# Designing a binder against a glutaredoxin family protein from Marinomonas

The target is a glutaredoxin family protein from Marinomonas.

Target sequence: MNKVVILYGTLGCHLCDIAKQEVVNVTKNRVIIESVDIADDLYLFEKYGTKIPVLEIYGTFLFWPFTSDQVDQALDNAAQVVNKPNRRYLR

Starting binder sequence: SSEDRREVIRFLLRVMMEARERGIKSAEDIYRLAKENFEEFKEKKGSDSEELEELFEELMERVLYFIESDEEEQ

Here is the predicted structure of the unmutated complex.
């Protein structure tokens, strides 16, 4: 079970560290958490700079503060979507 | 340089996180906090401060736009 979720943040972000621990607590070893430093991308900085930490679960975005129930629901929805490969991609 | 831009972006992100931790929410107060911290940042960089100042003002304008949008939701 190597579901990948993306946590948008930056180095030295205390809220990002708290959010990561919350995600780890909820998901245990069910997911791989990929950290993205938004300082590396001007678009991400503009979009999420005042909102980090932001959690992306297969196209669903959760903005801090988010709850374990919201994370679980997003993961459950992603399990259904992964079996339907015809998703439209937005850039 | 693109490396300077990334460093100023990271600096601004740290300022916004500090403002959030301290309960500082107004665009004016966030700009003031950023400007105060930017002088120390320029000293530590030791590079061309004119380029850094231009980057700071450009990137700060982008940040203030999103901060003002969030203030309307309060």
């Amino acid at each position: 079970m190597n579901k990948v979720v993306i946590l948008y943040g930056t180095l030295g972000c205390h809220l990002c560290d708290i959010a990561k621990q919350e995600v780890v607590n909820v998901t245990k070893n069910r997911v791989i958490i990929e950290s993205v430093d938004i300082a590396d991308d001007l678009y991400l900085f503009e979009k999420y700079g005042t909102k980090i930490p932001v959690l992306e679960i297969y196209g669903t975005f959760l903005f801090w503060p988010f709850t374990s129930d919201q994370v679980d629901q997003a993961l459950d929805n992603a399990a259904q979507v992964v079996n339907k490969p015809n998703r439209r991609y937005l850039r | 340089s693109s490396e300077d831009r990334r460093e100023v972006i990271r600096f601004l992100l740290r300022v916004m996180m500090e403002a959030r931790e301290r309960g500082i929410k107004s665009a004016e107060d966030i700009y003031r906090l950023a400007k105060e911290n930017f002088e120390e940042f320029k000293e530590k960089k030791g590079s061309d401060s004119e380029e850094l100042e231009e980057l700071f003002e450009e990137l700060m304008e982008r940040v203030l736009y999103f901060i003002e949008s969030d203030e309307e939701e309060q």

The structures discussed here are computed models, and the outcomes are likewise computer estimates based on the predicted interfaces; nothing has been measured in the laboratory.

## 1. Asparagine in place of Asp70

The mutation put asparagine in place of Asp70, on the binder's third helix. The prediction showed no real change, so the starting design stayed as the baseline.

Asp70 had made only slight contact with the target's Lys51, and Asn70 made no steady contact at all. Elsewhere, the binder's Arg10 gained contact with the target's Leu11. Asparagine is close to aspartate in size but has no charge. The level result suggests that this acid was contributing little in the starting pose.

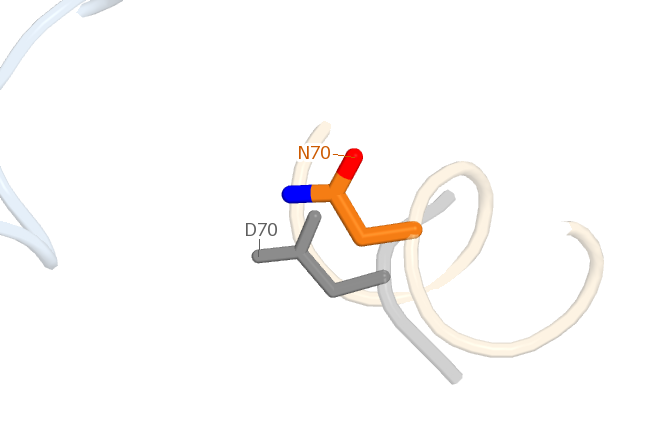
Asparagine in place of Asp70, with the old side chain in gray and the new one in orange; no target residue, which would be blue, is close enough to be drawn. Throughout, dashed lines are the polar contacts of just the one model drawn; the text goes by what most predictions agree on, which may be fewer bonds.

## 2. Valine in place of Ile9, arginine in place of Asp70

This design carried valine in place of Ile9, on the first helix, and arginine in place of Asp70. It came out behind in the prediction, and the baseline was kept.

Ile9 had rested against the target's Ala39 and Phe45, and the shorter Val9 still reached both. At position 70, the slight contact moved from the target's Lys51 to its Thr50. Arg20 of the binder also gained a side-chain hydrogen bond to the backbone of Thr50, which did not rescue the design. One possible reason is that Arg70 brought a positive charge close to Lys51, which is also positive. With both mutations made together, the blame cannot be assigned.

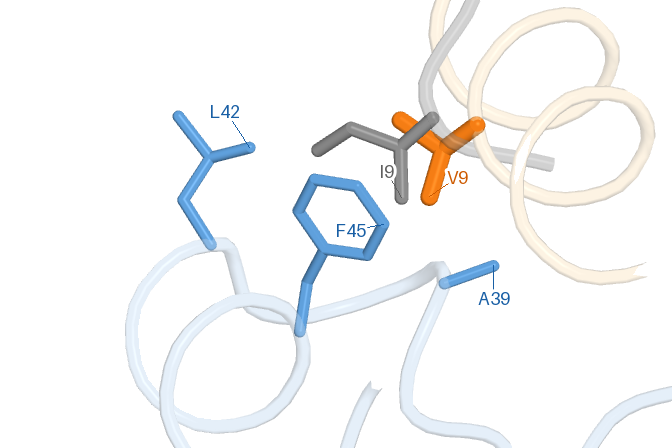
Valine in place of Ile9, shown with the target's Ala39, Leu42 and Phe45.

## 3. Serine in place of Met17, tryptophan in place of Phe66

Here serine stood in place of Met17 on the first helix, and tryptophan in place of Phe66 on the third. The design came out ahead in the prediction and became the new baseline.

Met17 had packed against the target's Thr10 and Cys13. Ser17 kept only light contact, with Cys13, His14 and Leu15. Phe66 had leaned on the target's Glu46, while Trp66 covered both Glu46 and Phe45. Around them, the binder's Arg10 gained contact with Thr10, Leu13 gained Ile52, and the side chain of Arg14 formed a hydrogen bond to the backbone of Leu11. Arg62 lost its packing against Glu46. The broader aromatic surface of tryptophan may have helped beside Phe45, but the pair was tested together and the gain belongs to both.

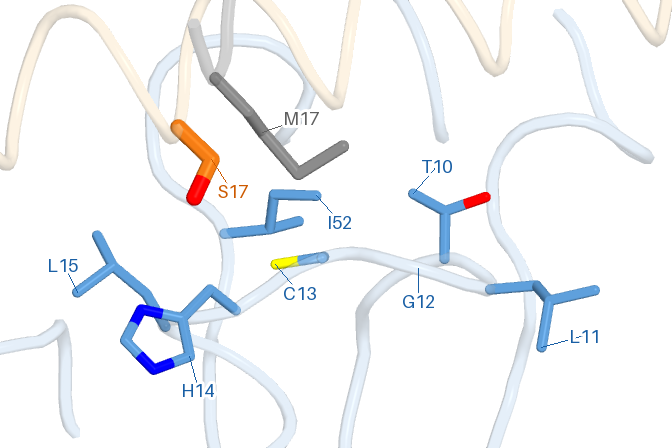
Serine in place of Met17, shown with the target's Thr10, Leu11, Gly12, Cys13, His14, Leu15 and Ile52.

## 4. Isoleucine in place of Met16, histidine in place of Leu59

The next design had isoleucine in place of Met16 on the first helix and histidine in place of Leu59 on the third. The predicted effect was positive, and both mutations were carried forward in the baseline.

Met16 had packed against the target's Gly49 and Thr50, whereas Ile16 packed against Thr50 alone. Leu59 had only grazed the target's Phe45, and His59 settled firmly against it. An aromatic ring is a plausible partner for phenylalanine, so His59 may account for some of the gain. The design does not separate it from Ile16.

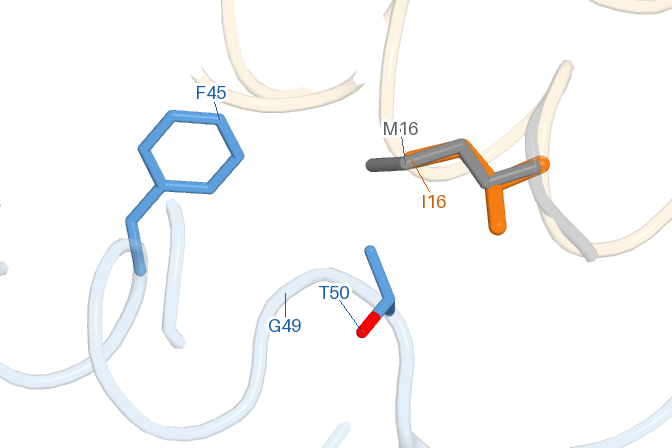
Isoleucine in place of Met16, shown with the target's Phe45, Gly49 and Thr50.

## 5. Asparagine in place of Glu71

A single mutation followed: asparagine in place of Glu71, near the end of the third helix. The design came out ahead in the prediction, and Asn71 joined the baseline.

The contacts do not explain this. Glu71 had no steady contact with the target, and neither did Asn71. The mutation removed a negative charge from the binder, but nothing in the modelled interface shows how that would help. Since it was made alone, the predicted gain does belong to this mutation, even though its cause is unclear.

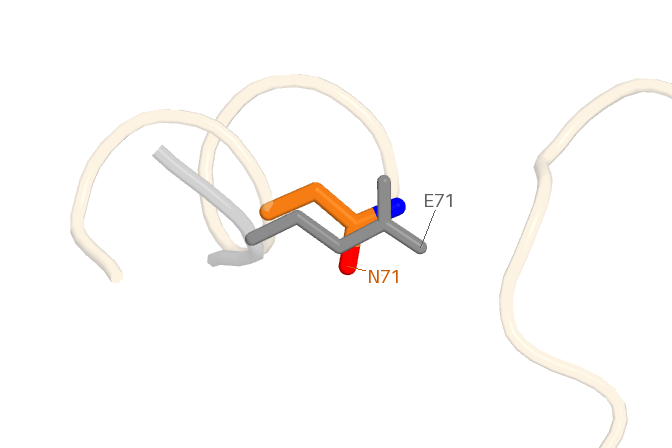
Asparagine in place of Glu71; no target residue is close enough to be drawn.

## 6. Glutamine in place of Ile9, methionine in place of Arg14

Two positions on the first helix changed here, with glutamine in place of Ile9 and methionine in place of Arg14. The design fell far behind in the prediction, and the baseline was left unchanged.

Gln9 still lay against the target's Ala39 and Phe45, as Ile9 had. Arg14 had packed against Gly12 and used its side chain to hydrogen bond to the backbone of Leu11; Met14 kept the packing and lost the bond. Further away, the binder's Arg10 lost contact with Thr10 and Trp66 lost Phe45, although Ile16 packed more closely on Thr50. A likely part of the problem is that glutamine set a polar group against a greasy patch. How much came from position 9 and how much from position 14 remains open.

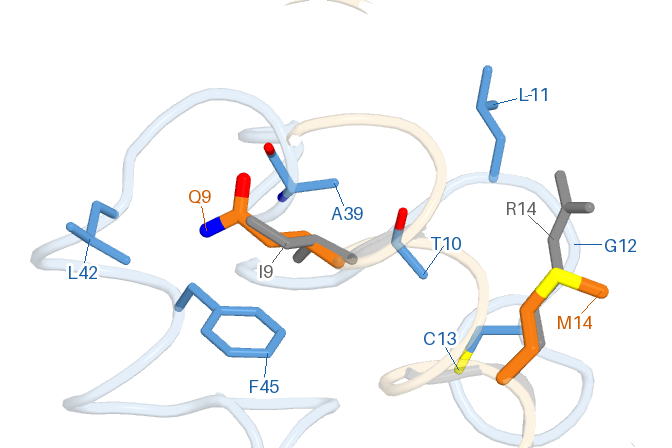
Glutamine in place of Ile9 and methionine in place of Arg14, shown with the target's Thr10, Leu11, Gly12, Cys13, Ala39, Leu42 and Phe45.

## 7. Leucine in place of Ser17, alanine in place of Arg62

This design placed leucine where Ser17 had been, on the first helix, and alanine in place of Arg62 on the third. It came out behind in the prediction, so the baseline kept Ser17 and Arg62.

Leu17 made fuller contact than serine had, packing against the target's Cys13 and Ile52. Ala62, however, touched nothing steadily, where Arg62 had formed a salt bridge with Glu46. Other binder contacts also slipped: Leu13 lost Ile52, Arg14 lost Gly12, and Arg20 lost its hydrogen bond to the backbone of Lys51. The missing salt bridge is a reasonable suspect, though the larger side chain at 17 may have mattered as well.

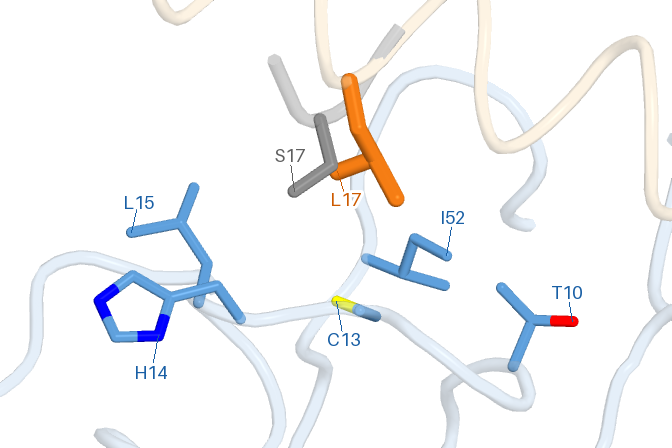
Leucine in place of Ser17, shown with the target's Thr10, Cys13, His14, Leu15 and Ile52.

## 8. Histidine in place of Arg6 and Leu13, valine in place of Ile16

Three mutations fell along the first helix: histidine in place of Arg6, histidine in place of Leu13, and valine in place of Ile16. The predicted effect was strongly negative, and the baseline did not move.

In the baseline, Arg6 packed on the target's Ala39 and Asp40 and formed a salt bridge with Asp40. Leu13 sat among Thr10, Ile38, Ala39, Phe45, Gly49 and Ile52, while Ile16 lightly touched Gly49 and Thr50. The model gave no trustworthy placement for the new design, so its contacts cannot be read. Polar histidine is probably a poor replacement for leucine in such a largely nonpolar setting, but the mutations were not tested apart.

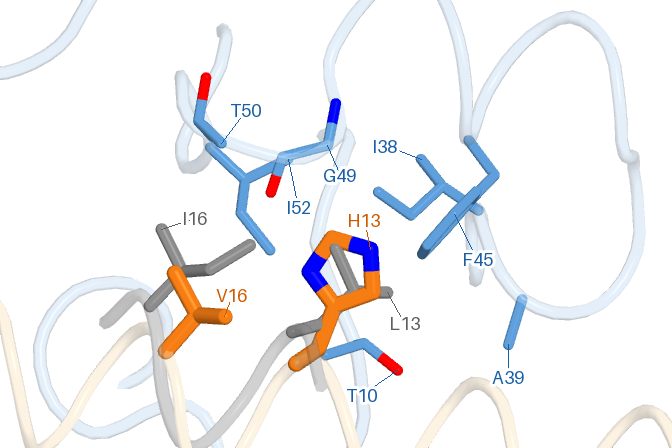
Histidine in place of Leu13 and valine in place of Ile16, shown with the target's Thr10, Ile38, Ala39, Phe45, Gly49, Thr50 and Ile52.

## 9. Methionine in place of Trp66, tyrosine in place of Asp70

On the third helix, methionine took the place of Trp66 and tyrosine the place of Asp70. The design finished level with the baseline in the prediction, and neither mutation was adopted.

Trp66 had covered the target's Phe45, Glu46 and Thr50; Met66 reached the same residues and Gly49 too. By this stage Asp70 was hydrogen bonded to Thr50 and paired with Lys51 in a salt bridge. Tyr70 gave up both interactions but packed against the same two residues. The binder's Arg62 gained packing on Glu46, while His59 lost Phe45. Nonpolar contact may have made up for the lost polar pairing, leaving the balance unchanged.

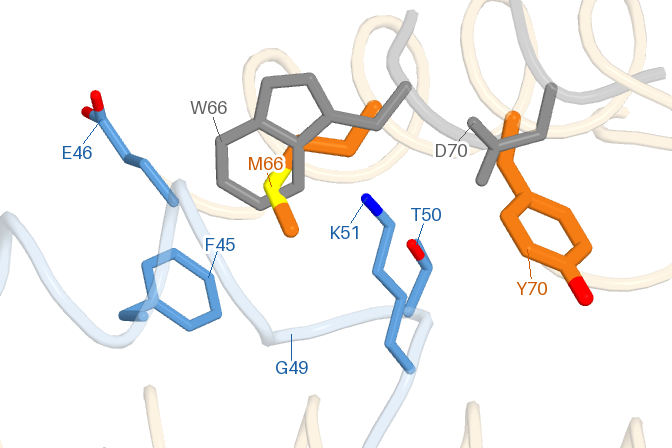
Methionine in place of Trp66 and tyrosine in place of Asp70, shown with the target's Phe45, Glu46, Gly49, Thr50 and Lys51.

## 10. Glutamate in place of Tyr31, alanine in place of Glu73

This design had glutamate in place of Tyr31, on the second helix, and alanine in place of Glu73, near the end of the third. The prediction barely shifted, and the baseline stood.

None of the side chains, old or new, made steady contact with the target. The level result fits positions that lie away from the interface.

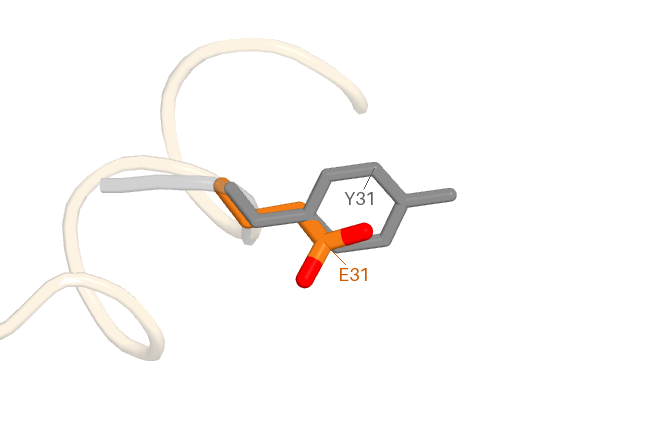
Glutamate in place of Tyr31; no target residue is close enough to be drawn.

## 11. Aspartate in place of Glu39, glutamate in place of Lys44, alanine in place of Glu61

Aspartate replaced Glu39 and glutamate replaced Lys44, both on the second helix, while alanine replaced Glu61 on the third. Together they left the prediction about where it was, and the baseline was retained.

Again, no steady target contact existed before or after. Even the reversal of charge at position 44 came with no visible cost in this combination, in keeping with its distance from the target.

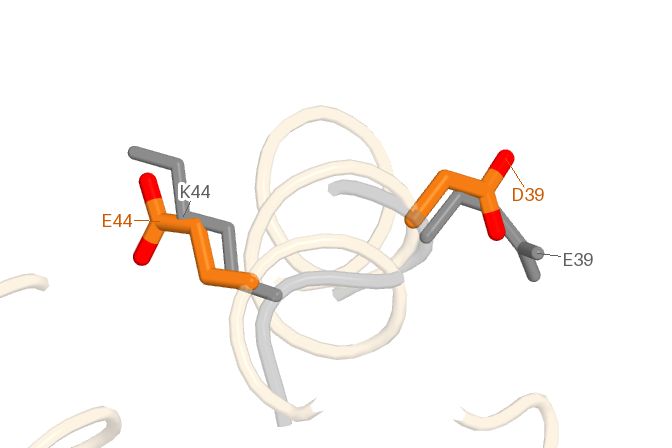
Aspartate in place of Glu39 and glutamate in place of Lys44; no target residue is close enough to be drawn.

## 12. Glutamine in place of Ile16, valine in place of Arg20, tryptophan in place of Val63

The mutations were glutamine in place of Ile16 and valine in place of Arg20, on the first helix, with tryptophan in place of Val63 on the third. The design came out far behind in the prediction, and the baseline remained in force.

Gln16 packed on the target's Thr50, and Trp63 added Gly49 and Thr50 to the Phe45 contact that Val63 already had. Val20 kept the contact with Leu15 but lost the side-chain hydrogen bonds Arg20 had made to the backbone of Lys51, Ile52 and Trp64. Valine's side chain cannot form such bonds, which may explain much of the drop. Still, the binder's His59 also lost Phe45 and Trp66 lost Thr50, so the other mutations may share the blame.

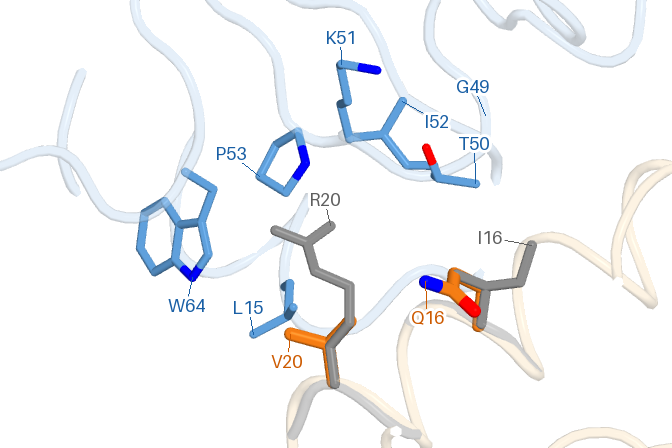
Valine in place of Arg20 and glutamine in place of Ile16, shown with the target's Leu15, Gly49, Thr50, Lys51, Ile52, Pro53 and Trp64.

## 13. Lysine in place of Ser17 and Arg62

Lysine was placed at two positions, replacing Ser17 on the first helix and Arg62 on the third. The predicted effect was heavily negative, and the baseline kept its serine and arginine.

Ser17 had lightly touched the target's Cys13, His14 and Leu15, and Arg62 had held its salt bridge with Glu46. The new design had no reliable modelled pose, so the fate of these contacts is unknown. Lysine keeps the positive charge at 62, so charge alone does not account for a loss there. A long, charged side chain at 17 may have been unwelcome, but the pair leaves that unproven.

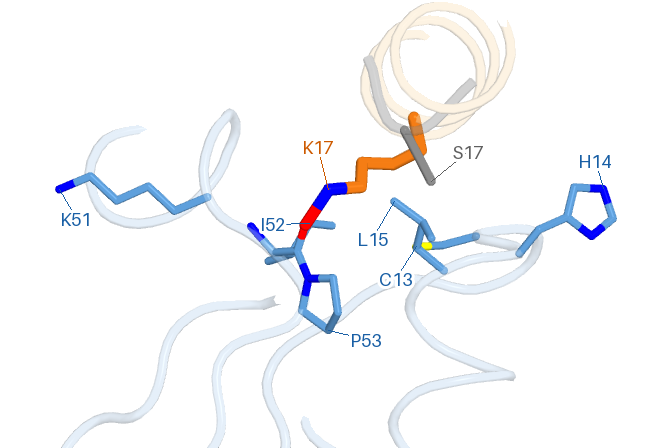
Lysine in place of Ser17, shown with the target's Cys13, His14, Leu15, Lys51, Ile52 and Pro53.

## 14. Glutamate in place of Arg5, tyrosine in place of Lys45, glutamate in place of Ser49

This design combined glutamate in place of Arg5 on the first helix, tyrosine in place of Lys45 on the second, and glutamate in place of Ser49 on the third. It came out ahead in the prediction, and all of these mutations entered the baseline.

The contacts offer little explanation. Arg5 had brushed the target's Leu42, and Glu5 did the same. Positions 45 and 49 had no steady target contact before or after. The gain belongs to the combination, with no sign of which mutation mattered.

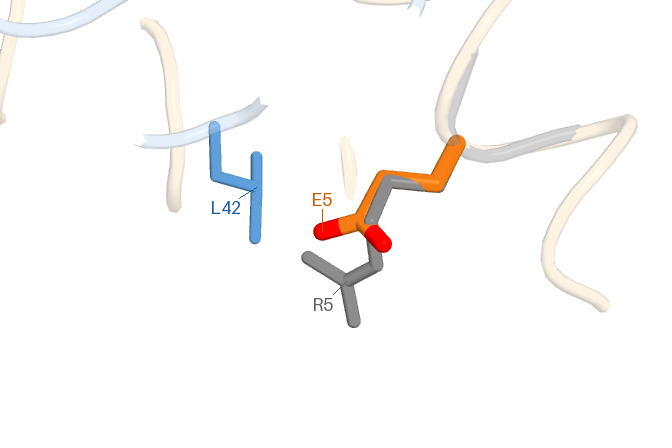
Glutamate in place of Arg5, shown with the target's Leu42.

## 15. Valine in place of Ile16, leucine in place of Glu58

Valine replaced Ile16 on the first helix, and leucine replaced Glu58 on the third. The design matched the baseline in the prediction, and the baseline was not altered.

Val16 kept the same light contact with the target's Gly49 and Thr50 that Ile16 had made. Neither Glu58 nor Leu58 touched the target steadily. Valine and isoleucine are both nonpolar and differ little in size, which probably explains why this spot tolerated the exchange.

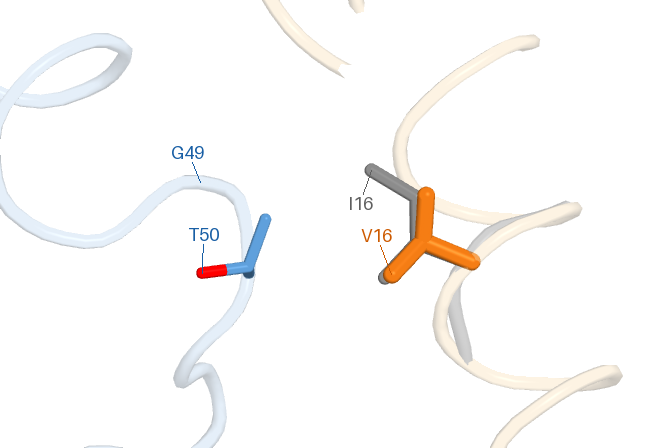
Valine in place of Ile16, shown with the target's Gly49 and Thr50.

## 16. Tyrosine in place of Arg6 and Leu13

Tyrosine replaced both Arg6 and Leu13 on the first helix. The design dropped far behind in the prediction, so the baseline carried on with arginine and leucine.

Arg6 had packed against the target's Asp40 and formed a salt bridge with it. Leu13 had been surrounded by Thr10, Ile38, Ala39, Phe45, Gly49 and Ile52. No dependable pose emerged for the tyrosine version, so there are no new contacts to compare. Tyrosine is much bulkier than leucine and may not have fitted at position 13, although the lost charge at position 6 could also have contributed.

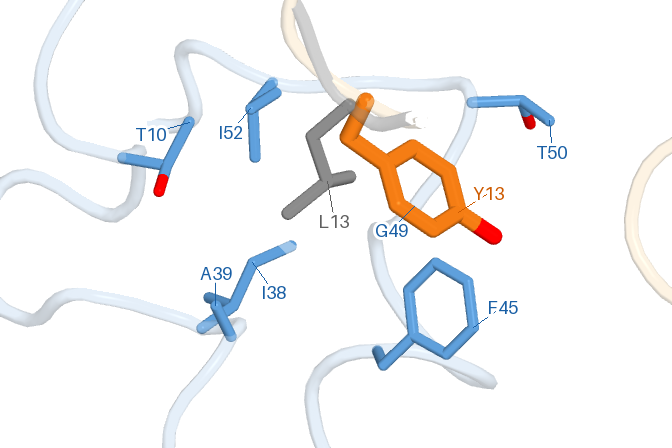
Tyrosine in place of Leu13, laid onto the earlier design's pose, with the target's Thr10, Ile38, Ala39, Phe45, Gly49, Thr50 and Ile52.

## 17. Glutamine in place of Glu5

Glutamine replaced Glu5 on the first helix. The prediction was essentially unmoved, and Glu5 stayed in the baseline.

Glu5 had only brushed the target's Leu42, while Gln5 packed against it more fully. That extra contact brought no clear predicted benefit, perhaps because a polar side chain gains little from resting on leucine.

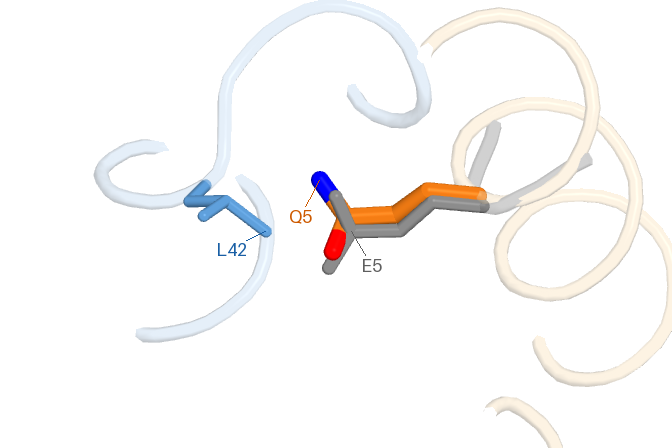
Glutamine in place of Glu5, shown with the target's Leu42.

## 18. Tryptophan in place of Glu21

Tryptophan replaced Glu21 on the first helix. The design ran level with the baseline in the prediction, and Glu21 was kept.

Glu21 had hydrogen bonded to the target's His14 and packed against His14 and Leu15. Trp21 lost the His14 interactions, kept Leu15 and added Ile18. A larger nonpolar contact may have offset the lost hydrogen bond.

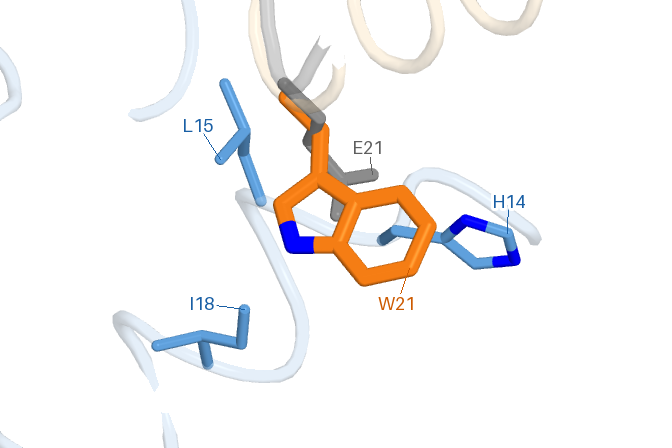
Tryptophan in place of Glu21, shown with the target's His14, Leu15 and Ile18.

## The best design and what the target favors

The best design overall was the baseline set by the mutations at positions 5, 45 and 49, together with those carried forward earlier. It came out far ahead of the starting design in the prediction, with a confidently modelled interface.

Final binder sequence: SSEDEREVIRFLLRVISEARERGIKSAEDIYRLAKENFEEFKEKYGSDEEELEELFEEHMERVLYWIESDNEEQ

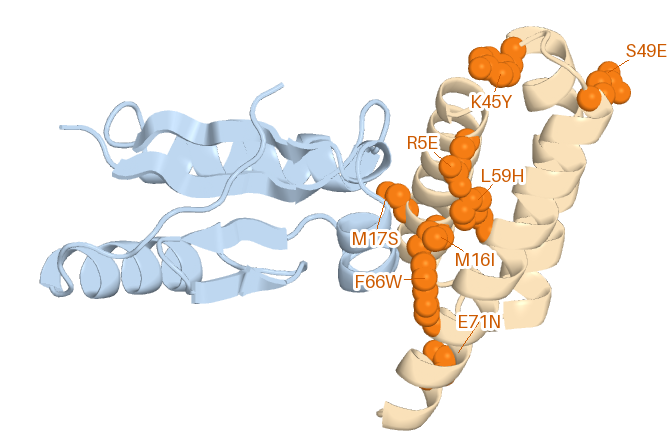
The whole final complex, with the target in pale blue, the binder in pale orange, and the side chains that differ from the start as orange spheres.

The predictions favor a first helix with a nonpolar face and charged residues around it. Leu13 lies at the center, against the target's Thr10, Ile38, Ala39, Phe45, Gly49 and Ile52. Histidine and tyrosine there both belonged to designs that fell far behind, each time with Arg6 changed too. The safest course is to keep leucine at 13 and arginine at 6, where it pairs with Asp40. Position 9 also favors a nonpolar side chain against Ala39 and Phe45: the designs with valine or glutamine came out behind, though each carried a second mutation.

Arginines suit the polar rim. Arg10 pairs with the target's Asp37 and Asp40, while Arg14 and Arg20 reach backbone groups of the target. Replacing Arg14 or Arg20 with a nonpolar residue coincided with large predicted losses, always in combination. Arg62, which formed a salt bridge with Glu46 in several models, is also worth keeping. Position 17 favors small serine over leucine or lysine, but those trials changed Arg62 as well.

On the third helix, Phe45 is the surface to cover, with His59, Val63 and a large nonpolar side chain at 66. Tryptophan served well there, and methionine held level alongside tyrosine at 70. Position 70 tolerated aspartate, asparagine and tyrosine; arginine near Lys51 is a doubtful choice. Position 16 accepts isoleucine or valine, position 5 glutamate or glutamine, and position 21 glutamate or tryptophan.

Above all, the predictions advise against disturbing Leu13 and the arginines around it. Positions far from the target are freer, but not irrelevant: Asn71 brought a predicted gain that its contacts cannot explain.